# A nanobody on the strands and loops of a WYL domain-containing protein

The surface this nanobody covers is a patch of β-strands and adjoining loops on a WYL domain-containing protein from Bacteroidota. Hydrophobic side chains lie among acidic ones, and a glycine-rich loop leaves its backbone open to hydrogen bonding. All structures and outcomes here are computed predictions, and none has been tested experimentally.

The target sequence, possibly a single domain of the protein: MIALLTDAIQSQLLIEFEYDGGLRVVEPHCHGTSSKGNHVLRAYQVDGYSSTGKMGWKLYDVSKITSITVQEEKFLTLRPDYSRGDKGMVSIYHEL

The starting nanobody: EVQLVESGGGLVQAGGSLRLSCVASGINIERYAHAWYRQPPGNERDWVATINRYGTNYADSVKGRFTVSRDNAKNTLYLQMNSLEPEDTATYYCWDARHDIWGQGTLVTVSS

Computed backbone of the complex, before any changes:
């Protein structure tokens, strides 16, 4: 999982996965370890299920991700409000 | 160039209906999530409705009155607004999640 997410982030590829009630399509920007020791992914959701109905920035618990597919489609630019050094992570495996 | 253009706004009496349109160019409206937001006079932009691959979602304040849809042949996103209330007065914007692109907005005024 760490190598898969690192590659998707580094290559700026969209990913699709099952998470809490449905499929998500996201732009992965950063992954690392939270203060609770969980592997977490910071990604911008562009399609799929959302409990609030809103797209945008999400922080996913990687242990709850299933059926992950790395797509061939790239996201060419980073989201303008993205910042390195994600405050939700105490350690970062890879970031854009 | 990705572009979104809203239309269909205007003045309407409380209890009335309007249908807003958002014509997309440079993208396929069927792909990825699209949404309606609104900005009441002197207030922040609020989420109204989203359409995505799973279907539609609505803010609590508009559930049962508003319907979001898209017509792939016309590359157009719609917002059907029924049972309009003065509190629905706002500039309405469509949004493309994939490219973070907004339209210029269309004004809806609901008189009591």
């Amino acid at each position: 999982m760490i190598a898969l997410l690192t590659d998707a982030i580094q290559s700026q590829l969209l990913i699709e996965f099952e998470y809490d009630g449905g499929l998500r399509v996201v732009e992965p920007h950063c992954h690392g370890t939270s203060s609770k020791g969980n592997h977490v992914l910071r990604a911008y959701q562009v399609d799929g299920y959302s409990s609030t109905g809103k797209m945008g920035w999400k922080l996913y618990d990687v242990s709850k991700i299933t059926s992950i597919t790395v797509q061939e489609e790239k996201f060419l630019t980073l989201r303008p409000d993205y910042s390195r050094g994600d405050k939700g992570m105490v350690s970062i495996y890879h970031e854009l | 160039e990705v572009q979104l253009v809203e239309s269909g706004g205007g003045l309407v009496q409380a209890g009335g209906s309007l249908r807003l349109s958002c014509v997309a160019s440079g993208i396929n409206i069927e792909r990825y999530a699209h949404a309606w937001y609104r900005q009441p006079p002197g207030n922040e932009r609020d989420w109204v409705a989203t359409i995505n691959r799973y279907g539609t979602n609505y803010a609590d304040s508009v559930k049962g009155r508003f319907t979001v849809s898209r017509d792939n042949a016309k590359n157009t996103l719609y917002l059907q607004m029924n049972s309009l209330e003065p509190e629905d007065t706002a500039t309405y914007y469509c949004w493309d999640a994939r490219h973070d692109i907004w339209g210029q907005g269309t004004l809806v005024t609901v008189s009591s």

Residues are numbered sequentially along each chain, without an antibody scheme. At the start, the binder's CDR1 lies against target Val46, Asp47 and Glu73. CDR2 follows the target loop from Gly48 to Gly53 and reaches Glu16, while CDR3 covers target Tyr44, Val46 and Met55 and extends to Arg79. Each round changes the parent sequence, meaning the best design so far, and is compared with it.

## CDR1 and CDR3 around target Val46

Round 1 makes W95T/A97Y in CDR3, and predicted affinity decreases sharply. In the parent, binder Trp95 rests against target Tyr44 and Met55, and binder Ala97 against Val46 and Met55. The variant cannot be placed reliably. Losing a broad aromatic face and crowding a small site are both plausible causes.

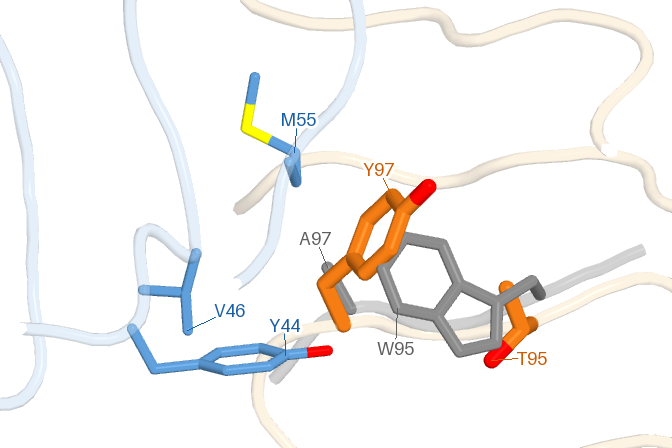
W95T/A97Y near target Tyr44, Val46 and Met55, with old side chains in gray, new ones in orange and target residues in blue. Each close-up shows one of several predicted models, with close polar atoms joined by dashes; a bond that most other predictions lack is treated as absent in the text.

Round 2 tries Y32M/R98F, which increases predicted affinity. In CDR1, Met32 retains Tyr32's packing with target Val25 and Asp47 but gives up its hydrogen bonds. In CDR3, Arg98's salt bridges to target Glu27 and Glu73 give way to a phenyl ring against Leu14, Val46, Glu73 and Phe75. Covering this largely hydrophobic patch may help, although neither change is tested alone. Both enter the parent sequence.

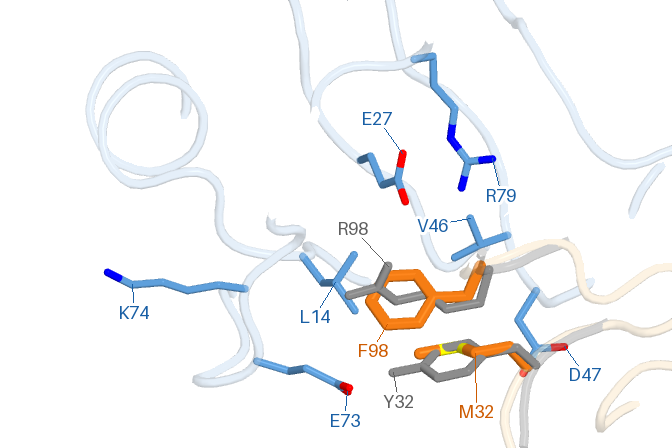
Y32M/R98F among target Leu14, Glu27, Val46, Asp47 and Glu73.

With M32P/T50D in round 3, predicted affinity decreases greatly, and no dependable complex emerges. Proline could distort CDR1 where Met32 meets target Val25 and Asp47. In CDR2, Thr50 hydrogen-bonds to the backbone of target Gly53, a role that a charged aspartate may fill poorly.

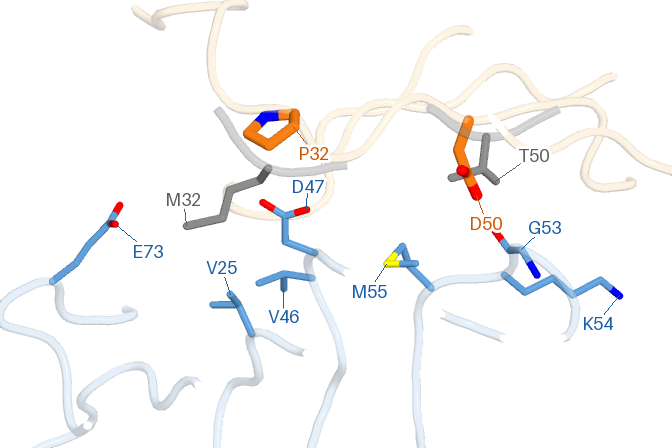
M32P/T50D with target Val25, Asp47 and Gly53.

Round 4, A33L/T50D, also brings a large decrease in predicted affinity and leaves the binding geometry uncertain. Binder Ala33 pairs backbone to backbone with target Val46 and touches Met55, so leucine may be too bulky for so close an approach. T50D is common to this round and the previous one, which makes it suspect without isolating it.

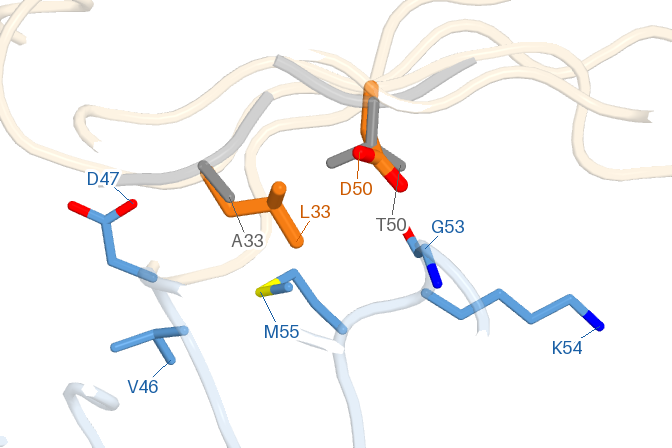
A33L/T50D overlaid on the parent's pose, beside target Val46, Gly53 and Met55.

## Target Glu16, Met55 and the glycine-rich loop

R53K, in round 5, leaves predicted affinity about the same. Lysine at this CDR2 position preserves arginine's salt bridge to target Glu16 and the backbone hydrogen bond to Asp47, so the positive side chains appear interchangeable. The parent sequence keeps arginine.

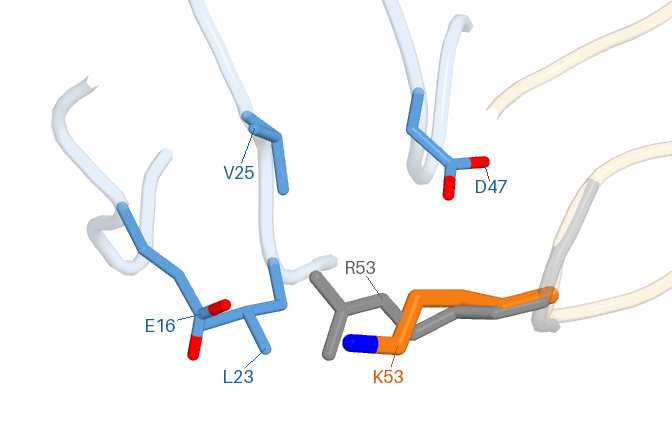
R53K beside target Glu16 and Asp47.

Round 6 tests W95G alone, and predicted affinity decreases steeply. Glycine removes the binder's indole ring from target Tyr44 and Met55, and the variant has no trustworthy placement. Tryptophan probably matters for this packing, for the shape of CDR3, or both. Its loss could also account for round 1.

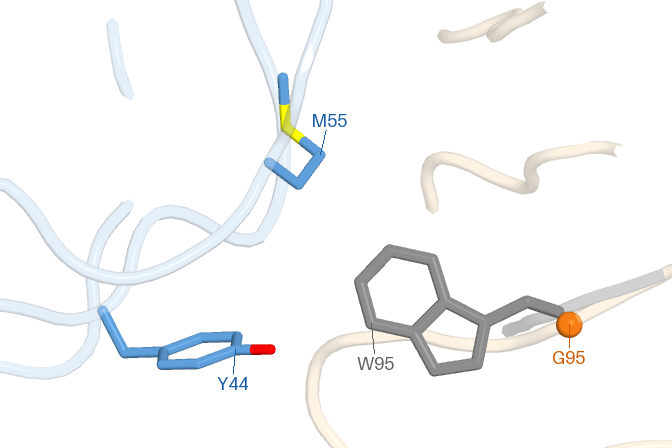
W95G overlaid on the parent's pose, with target Tyr44 and Met55.

After N57D/F98R in round 7, predicted affinity is essentially unchanged, and the parent stands. Binder Asp57 touches target Gly53 as asparagine does. Binder Arg98 recovers its salt bridges to target Glu27 and Glu73 and lies along Leu14, Val46 and Phe75, but comes close to the like charge of Arg79. This tie cautions against crediting round 2 to phenylalanine alone.

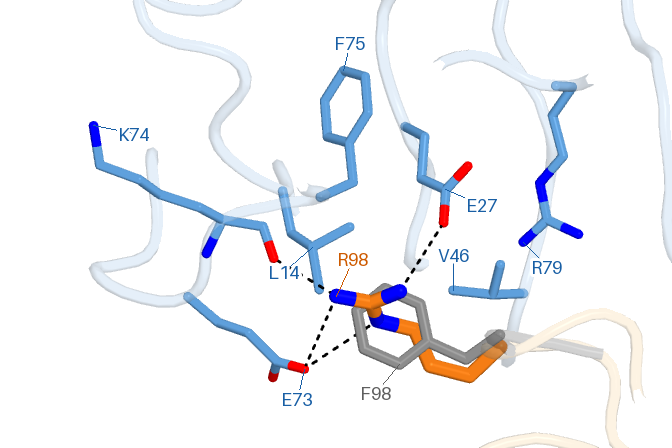
F98R among target Leu14, Glu27, Glu73, Phe75 and Arg79.

Round 8 pairs N57Q/A97Y, and the decrease in predicted affinity is large. Binder Gln57 adds hydrogen bonds to the backbone of target Ser50 and Gly53. Binder Tyr97, however, lacks alanine's contact with target Val46, and binder Trp95 parts from Met55. The likely reading is that tyrosine is too big here, although A97Y again has a partner change.

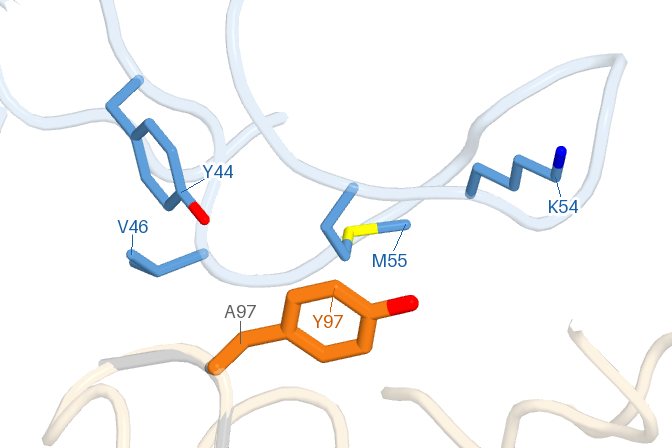
A97Y with target Tyr44, Val46, Lys54 and Met55.

In round 9, T50S decreases predicted affinity. The binder's serine still hydrogen-bonds to the backbone of target Gly53, so the contacts do not explain the loss. Threonine's methyl group may orient the hydroxyl or fill a little space.

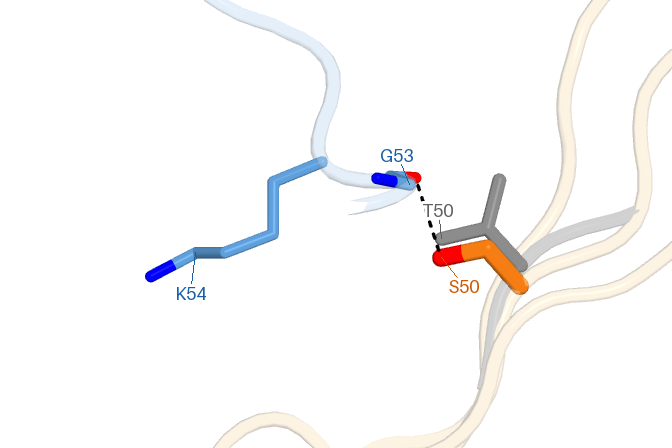
T50S next to target Gly53 and Lys54.

## The Leu14 and Glu73 side of the target, and the CDR2 edge

Round 10 introduces R31K/F98W, and predicted affinity decreases. Binder Arg31 forms a salt bridge with target Glu73, which the shorter lysine only grazes. Binder Trp98 still meets target Leu14 and Glu73 but loses phenylalanine's contact with Val46 and Phe75. Either change could be responsible, and the larger ring evidently does not guarantee fuller packing.

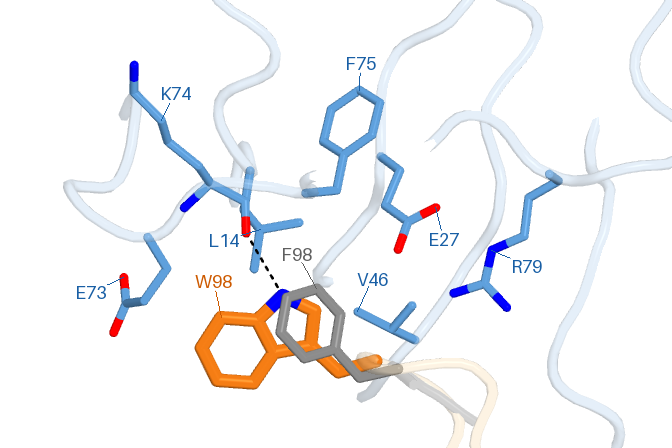
F98W among target Leu14, Val46, Glu73 and Phe75.

For N52Y/F98I in round 11, predicted affinity holds roughly level. Binder Tyr52 trades asparagine's hydrogen bond to the target Gly48 backbone for packing against Gly48 and Tyr49, while the side chain of binder Ile98 reaches only Val46. Elsewhere, binder Arg53 gains contact with target Leu23, and binder Asn57 bonds to the backbone of target Ser50. Gains and losses may cancel, and neither change is kept.

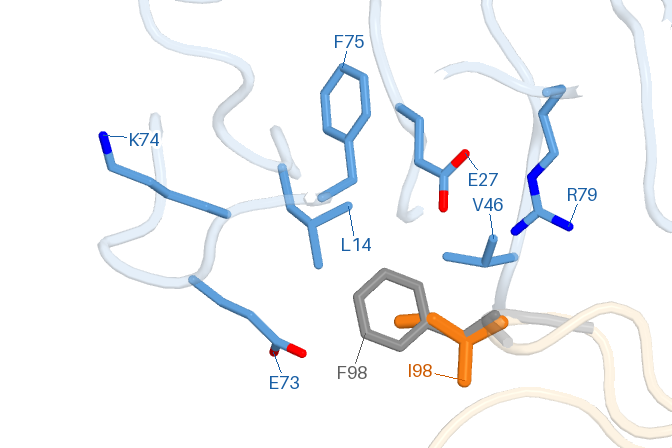
F98I with target Leu14, Val46, Glu73 and Phe75.

Round 12, R53Y, makes no appreciable difference to predicted affinity and is not carried forward. The binder loses its salt bridge to target Glu16, but the tyrosine leans on Leu23 and the backbone hydrogen bond to Asp47 persists. Positive charge seems dispensable here when packing can replace it.

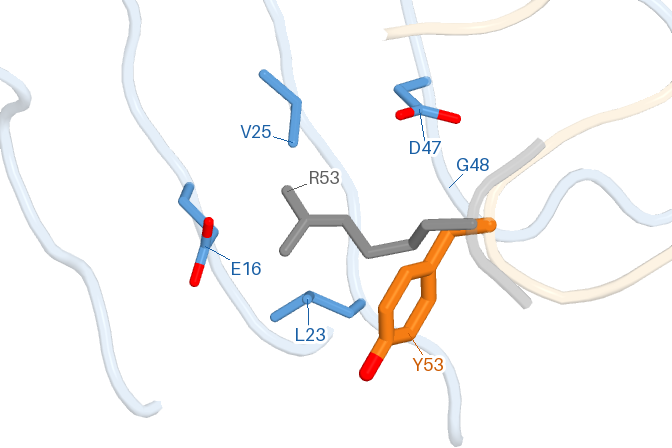
R53Y near target Glu16, Leu23 and Asp47.

R31Y/T50V follows in round 13 and decreases predicted affinity. Binder Tyr31 replaces the salt bridge to target Glu73 with a hydrogen bond and packing. Binder Val50 has threonine's shape and touches target Gly53, but has no hydroxyl to bond with it. Binder Asp100 gains contact with target Arg79, while the binder's Arg53, Ala97 and Phe98 lose interactions with the target's Asp47, Met55 and Phe75, respectively. Either change may have shifted how the nanobody sits.

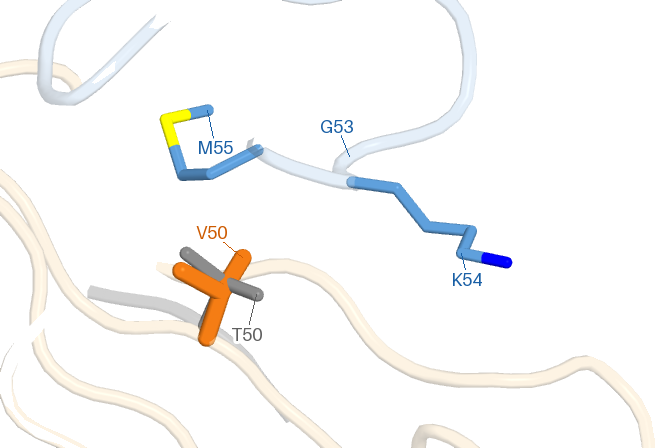
T50V beside target Gly53, Lys54 and Met55.

## Target Val46, Gly48 and Met55

Round 14 makes A97T, with predicted affinity staying about where it is. Binder Thr97 remains against target Met55 and exchanges alanine's packing on Val46 for a hydrogen bond to that residue's backbone. A small branched side chain apparently fits, but the parent sequence retains alanine.

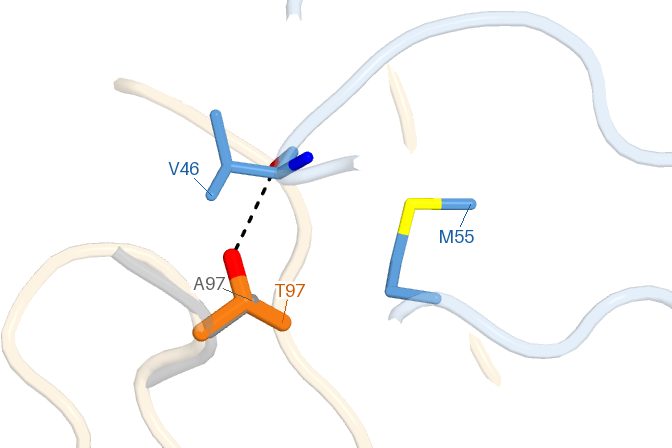
A97T with target Val46 and Met55.

The CDR2 pair N52D/R53N, in round 15, strongly decreases predicted affinity, and the resulting complex is too uncertain to read. In the parent, binder Asn52 bonds to the backbone of target Gly48, and binder Arg53 pairs with Glu16. Since round 12 tolerates losing that salt bridge, the cause may be added negative charge near target Glu16 and Asp47, or an asparagine too short to supply substitute packing.

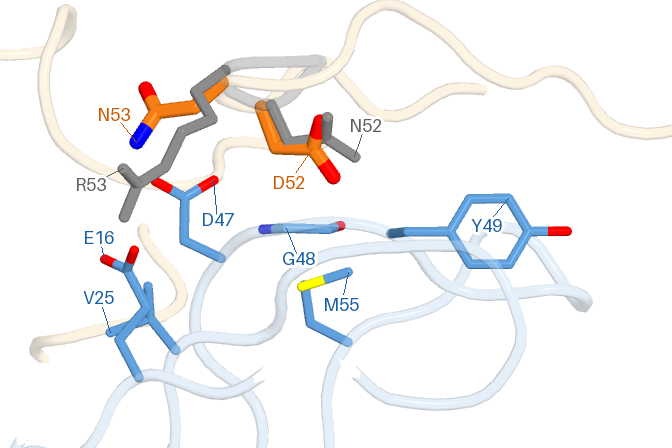
N52D/R53N overlaid on the parent's pose, near target Glu16, Asp47 and Gly48.

Round 16 makes A97V, and predicted affinity increases. Binder Val97 has the same partners as alanine, with its side chain on target Val46 and Met55 and its backbone bonded to Arg79. Binder Trp95 no longer touches Met55. Valine probably fills this hydrophobic space better than alanine and suits it better than the similarly shaped but polar threonine. The change joins the parent sequence.

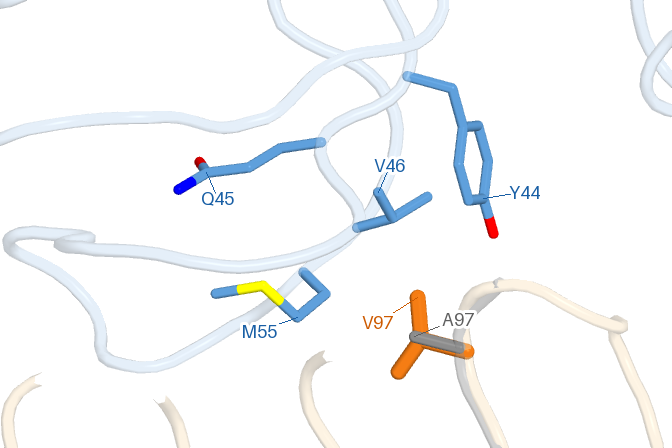
A97V among target Tyr44, Gln45, Val46 and Met55.

With V97I in round 17, predicted affinity decreases. Binder Ile97 keeps the contacts with target Val46, Met55 and Arg79, so these offer no explanation. Taken with the tyrosine variants, the result suggests that the space accommodates little more than valine.

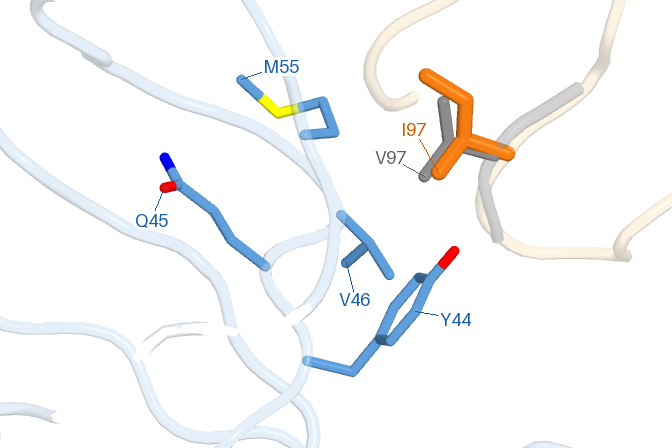
V97I among target Tyr44, Gln45, Val46 and Met55.

## The rim at target Tyr49 and Arg79

Y54R, in round 18, leaves predicted affinity much as it is and is not adopted. In CDR2, Arg54 lies against target Leu23, Gly48 and Tyr49 as tyrosine does, without the hydrogen bond to the Leu23 backbone. Neither that bond nor the aromatic ring appears essential.

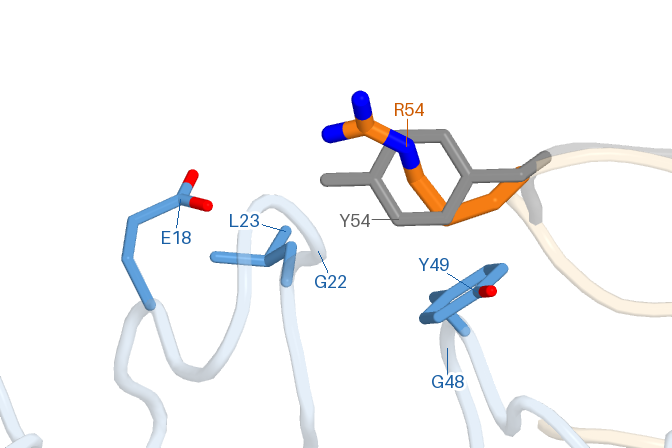
Y54R beside target Leu23, Gly48 and Tyr49.

Round 19 combines Y54V/D100N, and predicted affinity increases, so both changes are kept. Binder Val54 stays on target Gly48 and Tyr49 but lets go of Leu23. In CDR3, Asp100 has a salt bridge to target Arg79 in the parent, whereas Asn100 merely brushes Arg79 and Pro80. Binder Met32 also loses a contact it has in the parent with target Val46. These losses do not explain the gain. Removing a negative charge facing a generally acidic target might help, but the two changes are not separated.

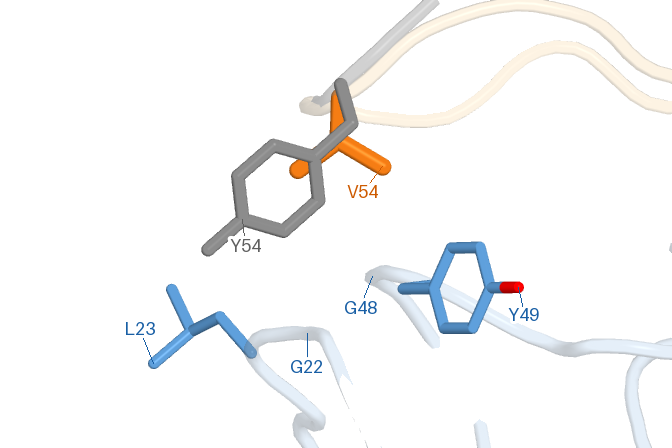
Y54V beside target Gly22, Leu23, Gly48 and Tyr49.

## The interface as a whole

The best design carries Y32M/Y54V/A97V/R98F/D100N. Its predicted affinity is far higher than that of the starting nanobody, and its interface is modelled with confidence.

Its sequence: EVQLVESGGGLVQAGGSLRLSCVASGINIERMAHAWYRQPPGNERDWVATINRVGTNYADSVKGRFTVSRDNAKNTLYLQMNSLEPEDTATYYCWDVFHNIWGQGTLVTVSS

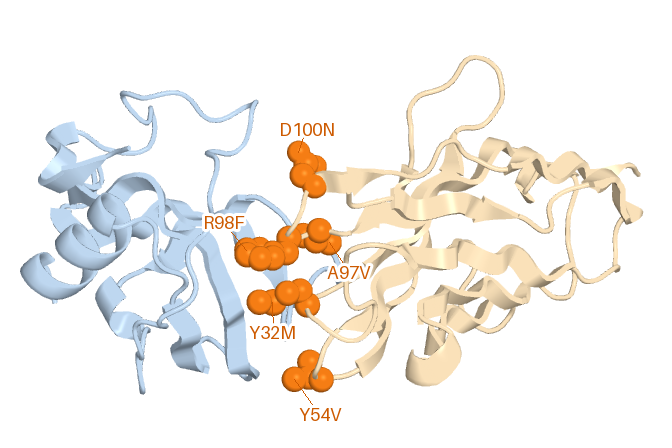
The whole final complex, with the target in pale blue, the binder in pale orange and side chains that differ from the start as orange spheres.

The predictions favor a hydrophobic CDR3 fitted closely to target Tyr44, Val46 and Met55. The clearest evidence is for tryptophan at binder position 95 and valine at 97. Binder Phe98 covers the patch at target Leu14 and Phe75, and Met32 covers Val25 and Asp47, but their benefit is seen only as a pair. Arginine and isoleucine are also tolerated at 98 alongside other changes.

Around this core, the favored binder holds the target's backbone through Ala33 at Val46, Thr50 at Gly53 and Asn52 at Gly48, and keeps Arg31 paired with target Glu73. Of these, only Thr50 is supported by a single change. Binder positions 53 and 54 are more permissive: arginine, lysine or tyrosine serves at 53, and 54 accepts tyrosine or arginine, with valine favored in combination with Asn100.

The predictions argue against stripping away binder Trp95, exceeding valine's size at 97 or replacing Thr50, even with serine. On the weaker evidence of paired changes, they also disfavor proline at 32, leucine at 33, tryptophan at 98, loss of Arg31, and aspartate at 50 or 52, where the binder meets the target's glycine-rich loop.